The target is the bacterial toxin HigB-1.

Target sequence: MIKSFADKRTAAIFVGYAVRGLPLQMQGRARAKLLAIDAAKRLDDLRVPPGNRLEALHGDRRGQHSIRINDQWRVCFEWRDGEAWHVEVADYH

Starting nanobody, numbered sequentially along the chain: QLQLVESGGGLVQAGGSMRLSCAASRNISLYRMGWHRQAPGKQRELVAKIFGERTNYADSVKGRFTISRDNTKNTVYLQMNSLKVEDTAVYYCAAFDAVTGRGYWGQGTQVTVSS

Co-folded model of the target and the binder:
Amino acid sequence: MIKSFADKRTAAIFVGYAVRGLPLQMQGRARAKLLAIDAAKRLDDLRVPPGNRLEALHGDRRGQHSIRINDQWRVCFEWRDGEAWHVEVADYH
Amino acid sequence: QLQLVESGGGLVQAGGSMRLSCAASRNISLYRMGWHRQAPGKQRELVAKIFGERTNYADSVKGRFTISRDNTKNTVYLQMNSLKVEDTAVYYCAAFDAVTGRGYWGQGTQVTVSS
Repeated sequence: MIKSFADKRTAAIFVGYAVRGLPLQMQGRARAKLLAIDAAKRLDDLRVPPGNRLEALHGDRRGQHSIRINDQWRVCFEWRDGEAWHVEVADYH
Repeated sequence: QLQLVESGGGLVQAGGSMRLSCAASRNISLYRMGWHRQAPGKQRELVAKIFGERTNYADSVKGRFTISRDNTKNTVYLQMNSLKVEDTAVYYCAAFDAVTGRGYWGQGTQVTVSS
């Protein structure tokens, strides 16, 4: 379950608003990934489908995980016992 | 600054129905919206909340109360059916920013359920 967002753009995508300045095709895919994170009960639920490419992040994002939107974009988040925090649609190219 | 104004409260007989409205002064789509209530001598408690398509209810009201919203009117509703005397309380609309967590409250509307 998503408990917080890192920014207004990610929150807007989640609720179904189009965000100016982001590619429209990416936003639809991003919303689907956000809905999957919101529905997940365990972190491992997000390993399916394999195209999510769930991974733990390192460096400046240590303590976060990500799932893939496309080759350039991922959803980054902290996972806390069934809850997703500081959920962010991030540029990862 | 977000302002919330509740309306629709009043006196109703047990078993009856009532709909509360919460008019917001600006767009509420990025706010976690909710209804809380406070009975005399009791702590304020969550009744229902809504964000996006997700809703949650207190166990004491499940199956009887329905939260909904109309983003075009910046309004949140609480449909209350099968009202009981124990539902008597002041009902407050609340909004919490989905990013900052900042909260806003209305002034409340009295609901009184008579036997």

All structures and outcomes below come from a structural model, so they are plausible predictions that no experiment has checked.

The binder mutation L30W is disfavored by the calculation. L30, in CDR1, rests against target A11 and A12, whereas the tryptophan mutant cannot be placed reliably on the target. An indole may be too bulky for this helical surface in the starting context. The starting design remains the incumbent, the best design so far.

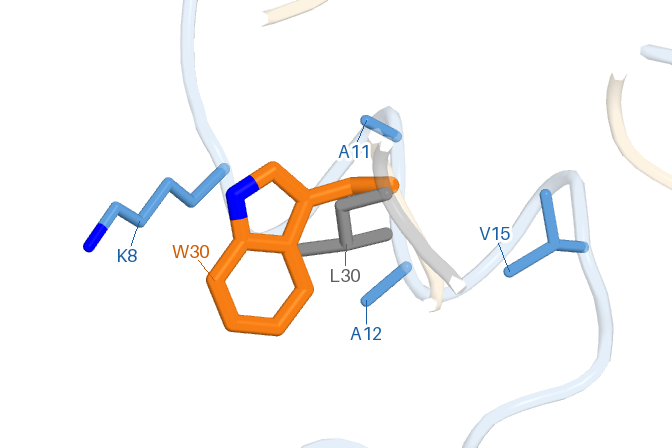
L30W beside target K8, A11, A12 and V15, with the old side chain gray, the new one orange and target residues blue. The close-ups each come from a single predicted structure, whose polar contacts are dashed; only those that persist from model to model count as bonds in the text.

The double mutant L30F/V99Y scores far below the incumbent. It puts aromatic rings in place of both that leucine and the CDR3 valine lying against target D7 and K8. No dependable binding mode emerges. Crowding is a reasonable guess, although either mutation could be responsible.

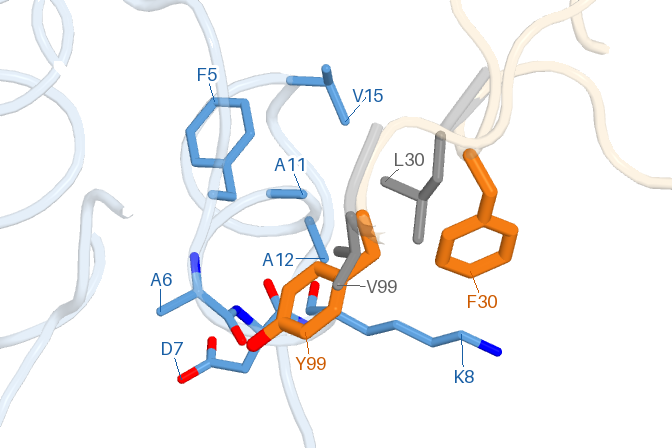
L30F and V99Y, laid onto the earlier design's pose, with target F5, D7, K8, A11 and A12.

S29V gives a better predicted binder. In CDR1, S29 both touches and hydrogen-bonds to target Y17. Valine gives up the hydrogen bond but keeps the contact, suggesting that nonpolar surface against the tyrosine is worth more here than a hydroxyl. This mutant becomes the incumbent.

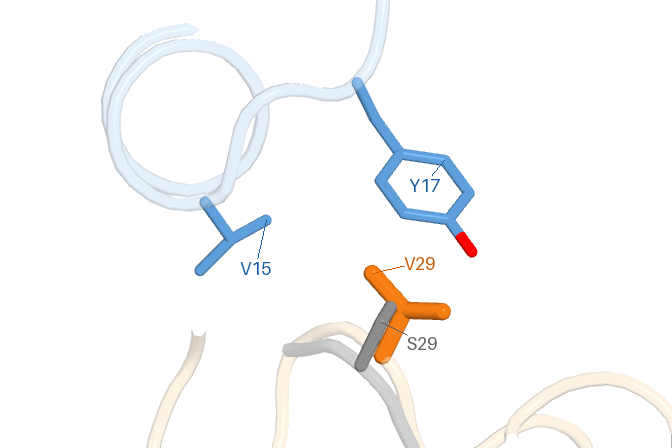
S29V near target V15 and Y17.

With L30W, R54F and F96R together, predicted affinity is higher. In CDR2, position 54 trades a salt bridge to target D38 for hydrophobic contact with target F14 and L35. W30 keeps leucine's contact with target K8 but loses A11 and A12, while position 96, in CDR3, has no persistent partner before or after. Elsewhere, binder V29 reaches target A12, and binder R32 hydrogen-bonds to the backbone of target I2. Burying F54 is an appealing explanation, but this mutant cannot separate the effects. All three mutations are carried forward.

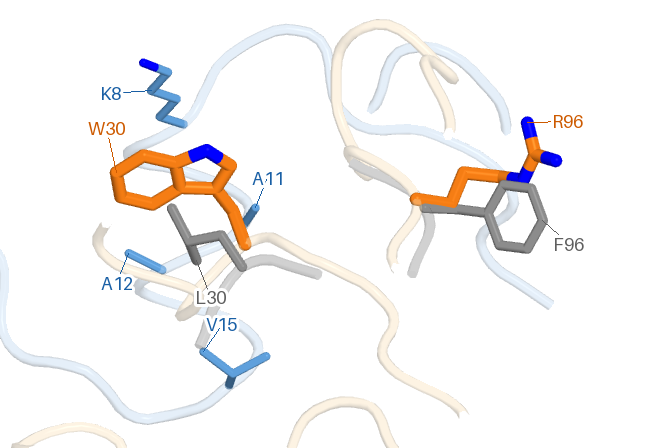
L30W and F96R, shown with target K8, A11, A12 and V15.

The mutant W30L/Y31D/E53T is less likely to bind, by the model. Leucine recovers target A11 and A12, although binder V29 loses A12. Binder position 31 makes no lasting contact as either tyrosine or aspartate. In CDR2, E53T removes a salt bridge to target R31, a loss that may outweigh anything the leucine restores.

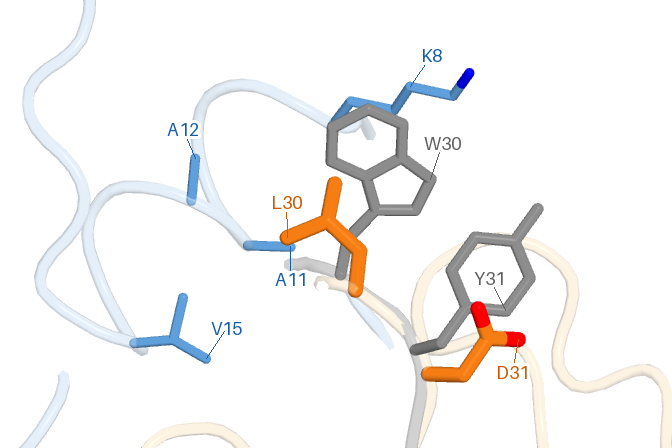
W30L and Y31D with target K8, A11, A12 and V15.

Combining E53T with F54R makes a much poorer predicted binder. T53 only grazes target R31, where glutamate formed a salt bridge, and R54 leaves target F14 and L35 to pair with D38. The recovered ion pair apparently cannot make up for losing both the other salt bridge and the hydrophobic contact.

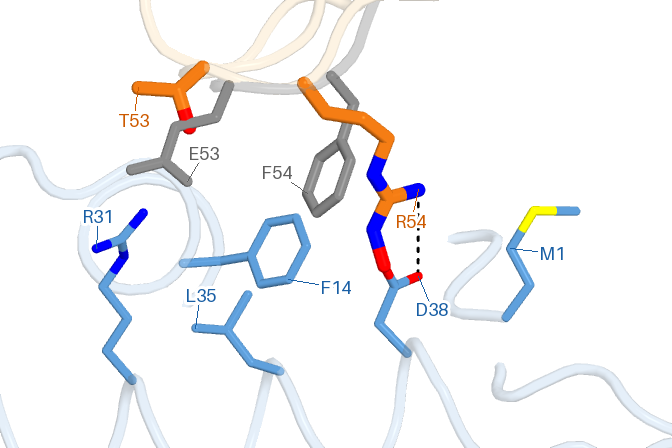
F54R and E53T near target F14, R31, L35 and D38.

V29I, F51V and V99I are together strongly disfavored by the calculation. In the incumbent, F51 of CDR2 lies against target F5, F14 and V15, while V29 meets target A12 and Y17 and V99 meets target D7 and K8. The mutant's placement is uncertain. Shrinking F51 could leave a hydrophobic patch uncovered, but the two larger isoleucines may also contribute.

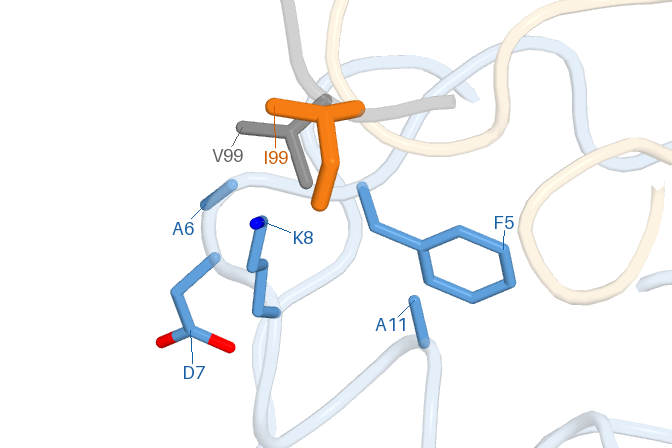
V99I with target F5, A6, D7, K8 and A11.

Predicted affinity is far lower for V29L/W30F/R32E. These CDR1 mutations replace the residues that touch target A12, Y17 and K8, along with the arginine that hydrogen-bonds to the backbone of target I2. A glutamate side chain cannot donate such a bond, but with no trustworthy model of the complex, the cause remains open.

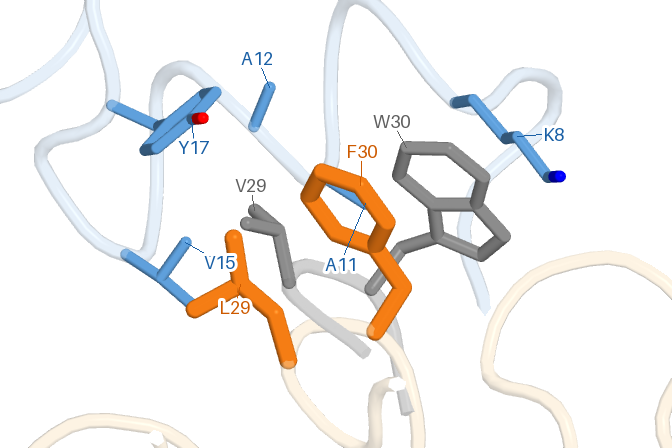
W30F and V29L beside target K8, A11, A12, V15 and Y17.

The pair W30D/R32E also scores far below the incumbent. Two carboxylates replace the residues that meet target K8 and the I2 backbone, and the model finds no convincing arrangement. Evidently, nearby lysines on the target are not enough to make this acidic pair welcome.

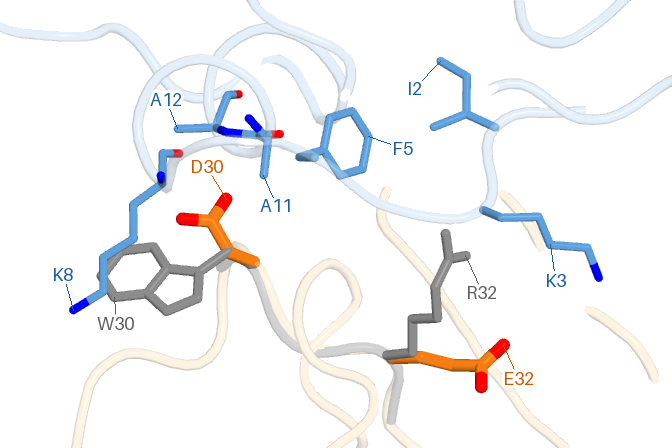
R32E and W30D, laid onto the earlier design's pose, with target I2, K3, F5, K8, A11 and A12.

R32F alone is a poorer predicted binder. The phenyl ring exchanges the backbone hydrogen bond for contact with target I2, K3 and F5. Its neighbors also change partners: binder W30 gains target A11, A12 and Y17, binder V29 loses A12 and Y17, and binder V99 loses target D7. In this setting, the lost bond and the rearrangement seem to cost more than the ring provides.

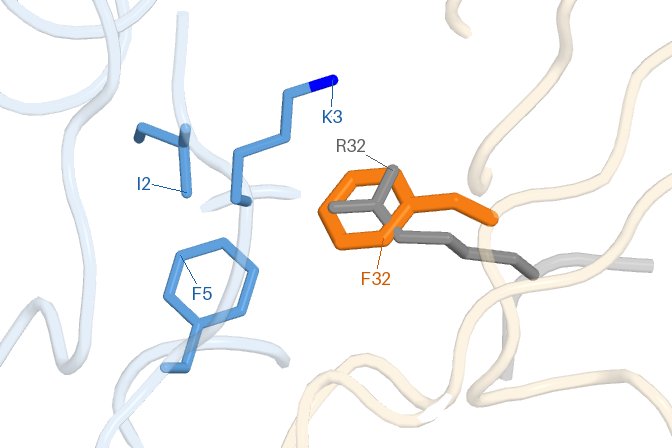
R32F near target I2, K3 and F5.

The single reversion F54R lowers predicted affinity. Arginine again forms a salt bridge with target D38 at the expense of contact with F14 and L35. This isolates position 54 and suggests that covering the nonpolar patch is worth more than the ion pair. The drop is smaller than for E53T/F54R, implying that binder E53 also helps in that background.

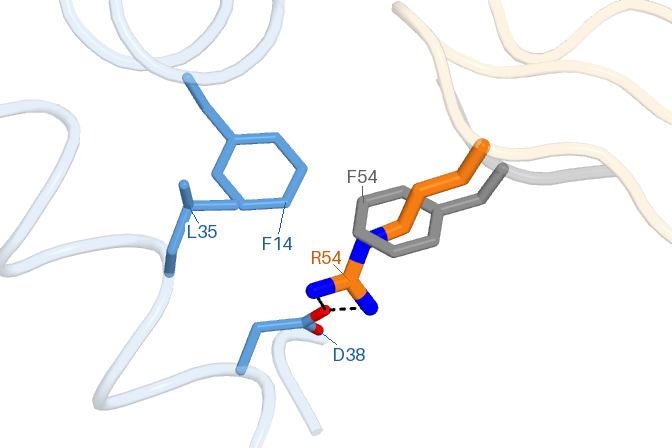
F54R with target F14, L35 and D38.

The mutant F51Y/V99I is much less likely to bind, by the model. It adds a hydroxyl to the ring facing target F5, F14 and V15, and a carbon to the side chain against target D7 and K8. The resulting complex is too uncertain to interpret. Burying a hydroxyl could be costly, but both F51 mutants also carry V99I, so the blame cannot be divided.

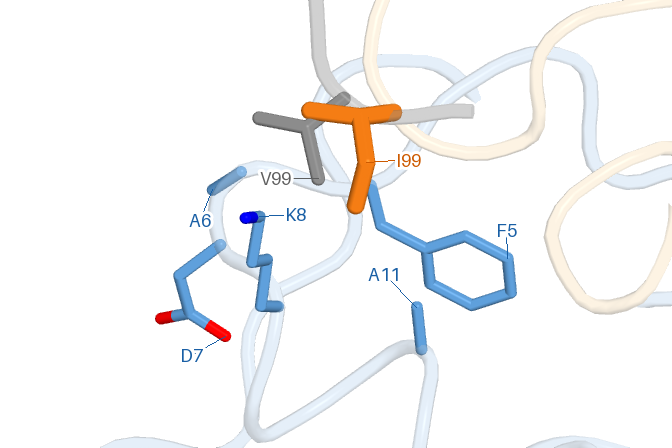
V99I beside target F5, A6, D7, K8 and A11.

W30I/G52V/F54M scores far below the incumbent. Before mutation, W30 touches target K8, G52 in CDR2 just brushes target V15, and F54 covers target F14 and L35. Afterward, the binder has no well-defined position. Valine may crowd the interface or distort a loop that relies on glycine, and the loss of two aromatic rings could matter as well.

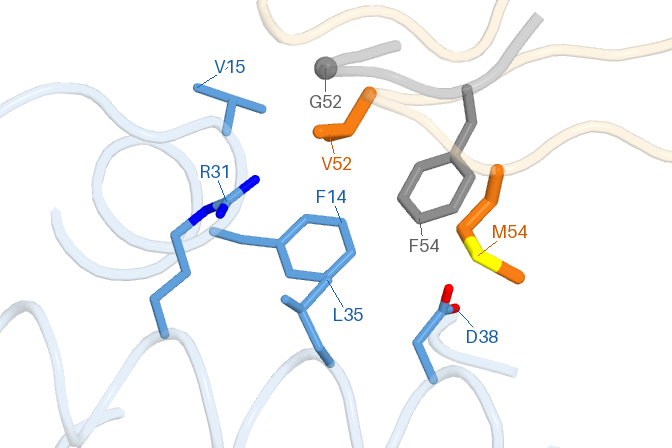
F54M and G52V with target F14, V15, R31, L35 and D38.

W30L with R32F is favored by the calculation. L30 contacts target A11 and A12 as well as K8, and F32 lies against target K3 instead of bonding to I2. Binder R96 now hydrogen-bonds to the K3 backbone. The gain comes even though binder V29 loses target A12 and binder K49 approaches the like-charged K3. Since R32F is disfavored alongside W30, its value depends on context: the smaller leucine may let CDR1 accommodate the ring while V29 stays on target Y17. Both mutations enter the incumbent.

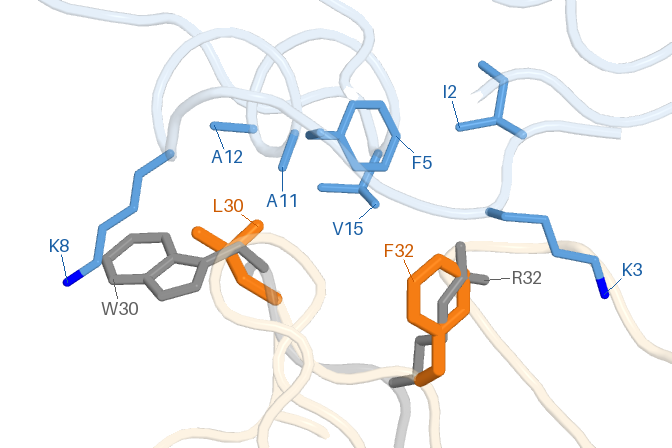
W30L and R32F near target I2, K3, F5, K8, A11 and A12.

K49W/A98V/V99L gives a far poorer predicted binder. K49W removes the CDR2 charge near target K3, but all three side chains grow. A98 in CDR3 touches target F5 and shares a backbone-to-backbone hydrogen bond with it, while V99 adjoins target D7 and K8. Such a close approach may leave little spare room, although the model cannot position this mutant well enough to tell.

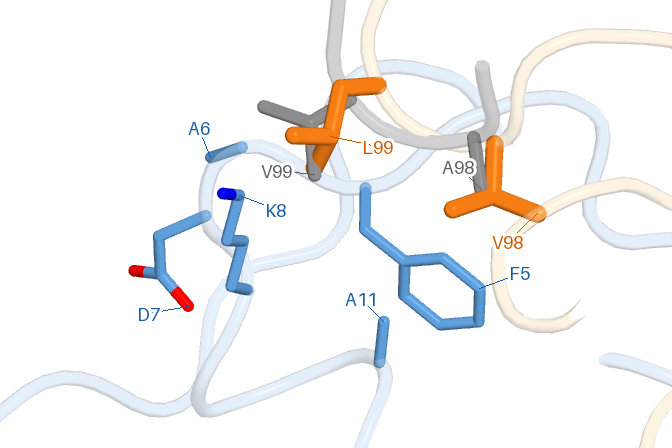
V99L and A98V with target F5, A6, D7, K8 and A11.

For F32L/R96W, predicted affinity is far lower. Both original residues engage target K3, F32 through packing and R96 through a hydrogen bond to its backbone. The mutant yields no credible complex, perhaps because it disturbs both holds on this segment at once.

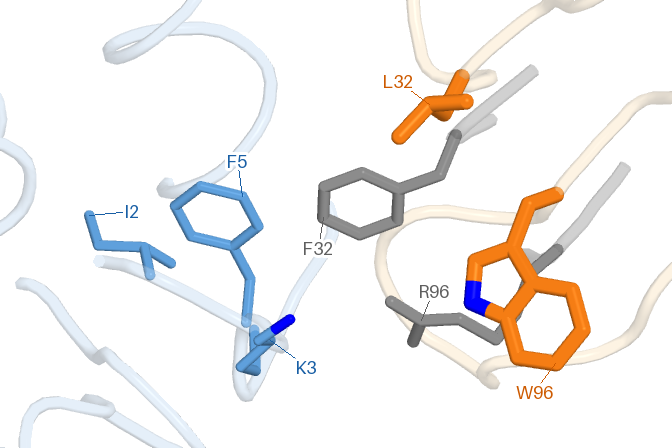
F32L and R96W beside target I2, K3 and F5.

The best design overall carries S29V, R32F, R54F and F96R, with the original leucine back at position 30. It scores far above the starting nanobody, and its interface is predicted with confidence.

Final sequence: QLQLVESGGGLVQAGGSMRLSCAASRNIVLYFMGWHRQAPGKQRELVAKIFGEFTNYADSVKGRFTISRDNTKNTVYLQMNSLKVEDTAVYYCAARDAVTGRGYWGQGTQVTVSS

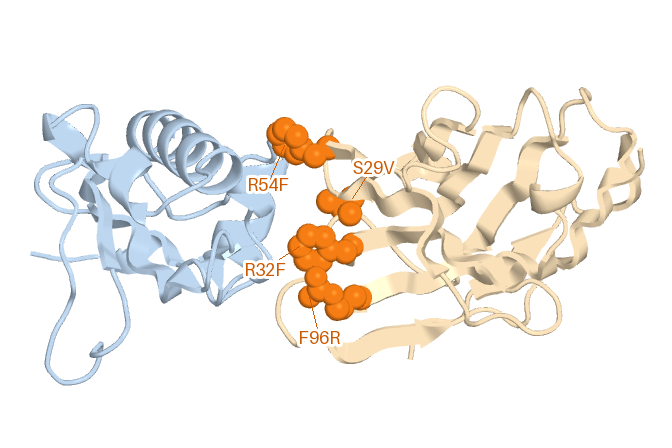
The whole final complex, with the target pale blue, the binder pale orange and side chains that differ from the start as orange spheres.

Against HigB-1, the predictions favor a largely nonpolar interface of closely sized side chains. In CDR2, phenylalanines at 51 and 54 cover target F5, F14, V15 and L35, and F54 is preferred to a salt-bridging arginine. In CDR1, compact aliphatic residues suit the surface, with V29 against target Y17 and L30 against K8, A11 and A12. The target's N-terminal segment is held by binder F32 and R96 at K3, a small A98 at F5, and V99 at D7 and K8. F32 is favored with leucine at 30, but not with tryptophan. Binder E53 seems worth keeping, although its salt bridge is not among the best design's contacts.

The predictions argue against acidic residues at binder positions 30 and 32, larger side chains at 49, 52, 98 and 99, and replacing F51 or the F32/R96 pair. Those changes appear only in combinations, so each is a caution rather than a rule for a single position.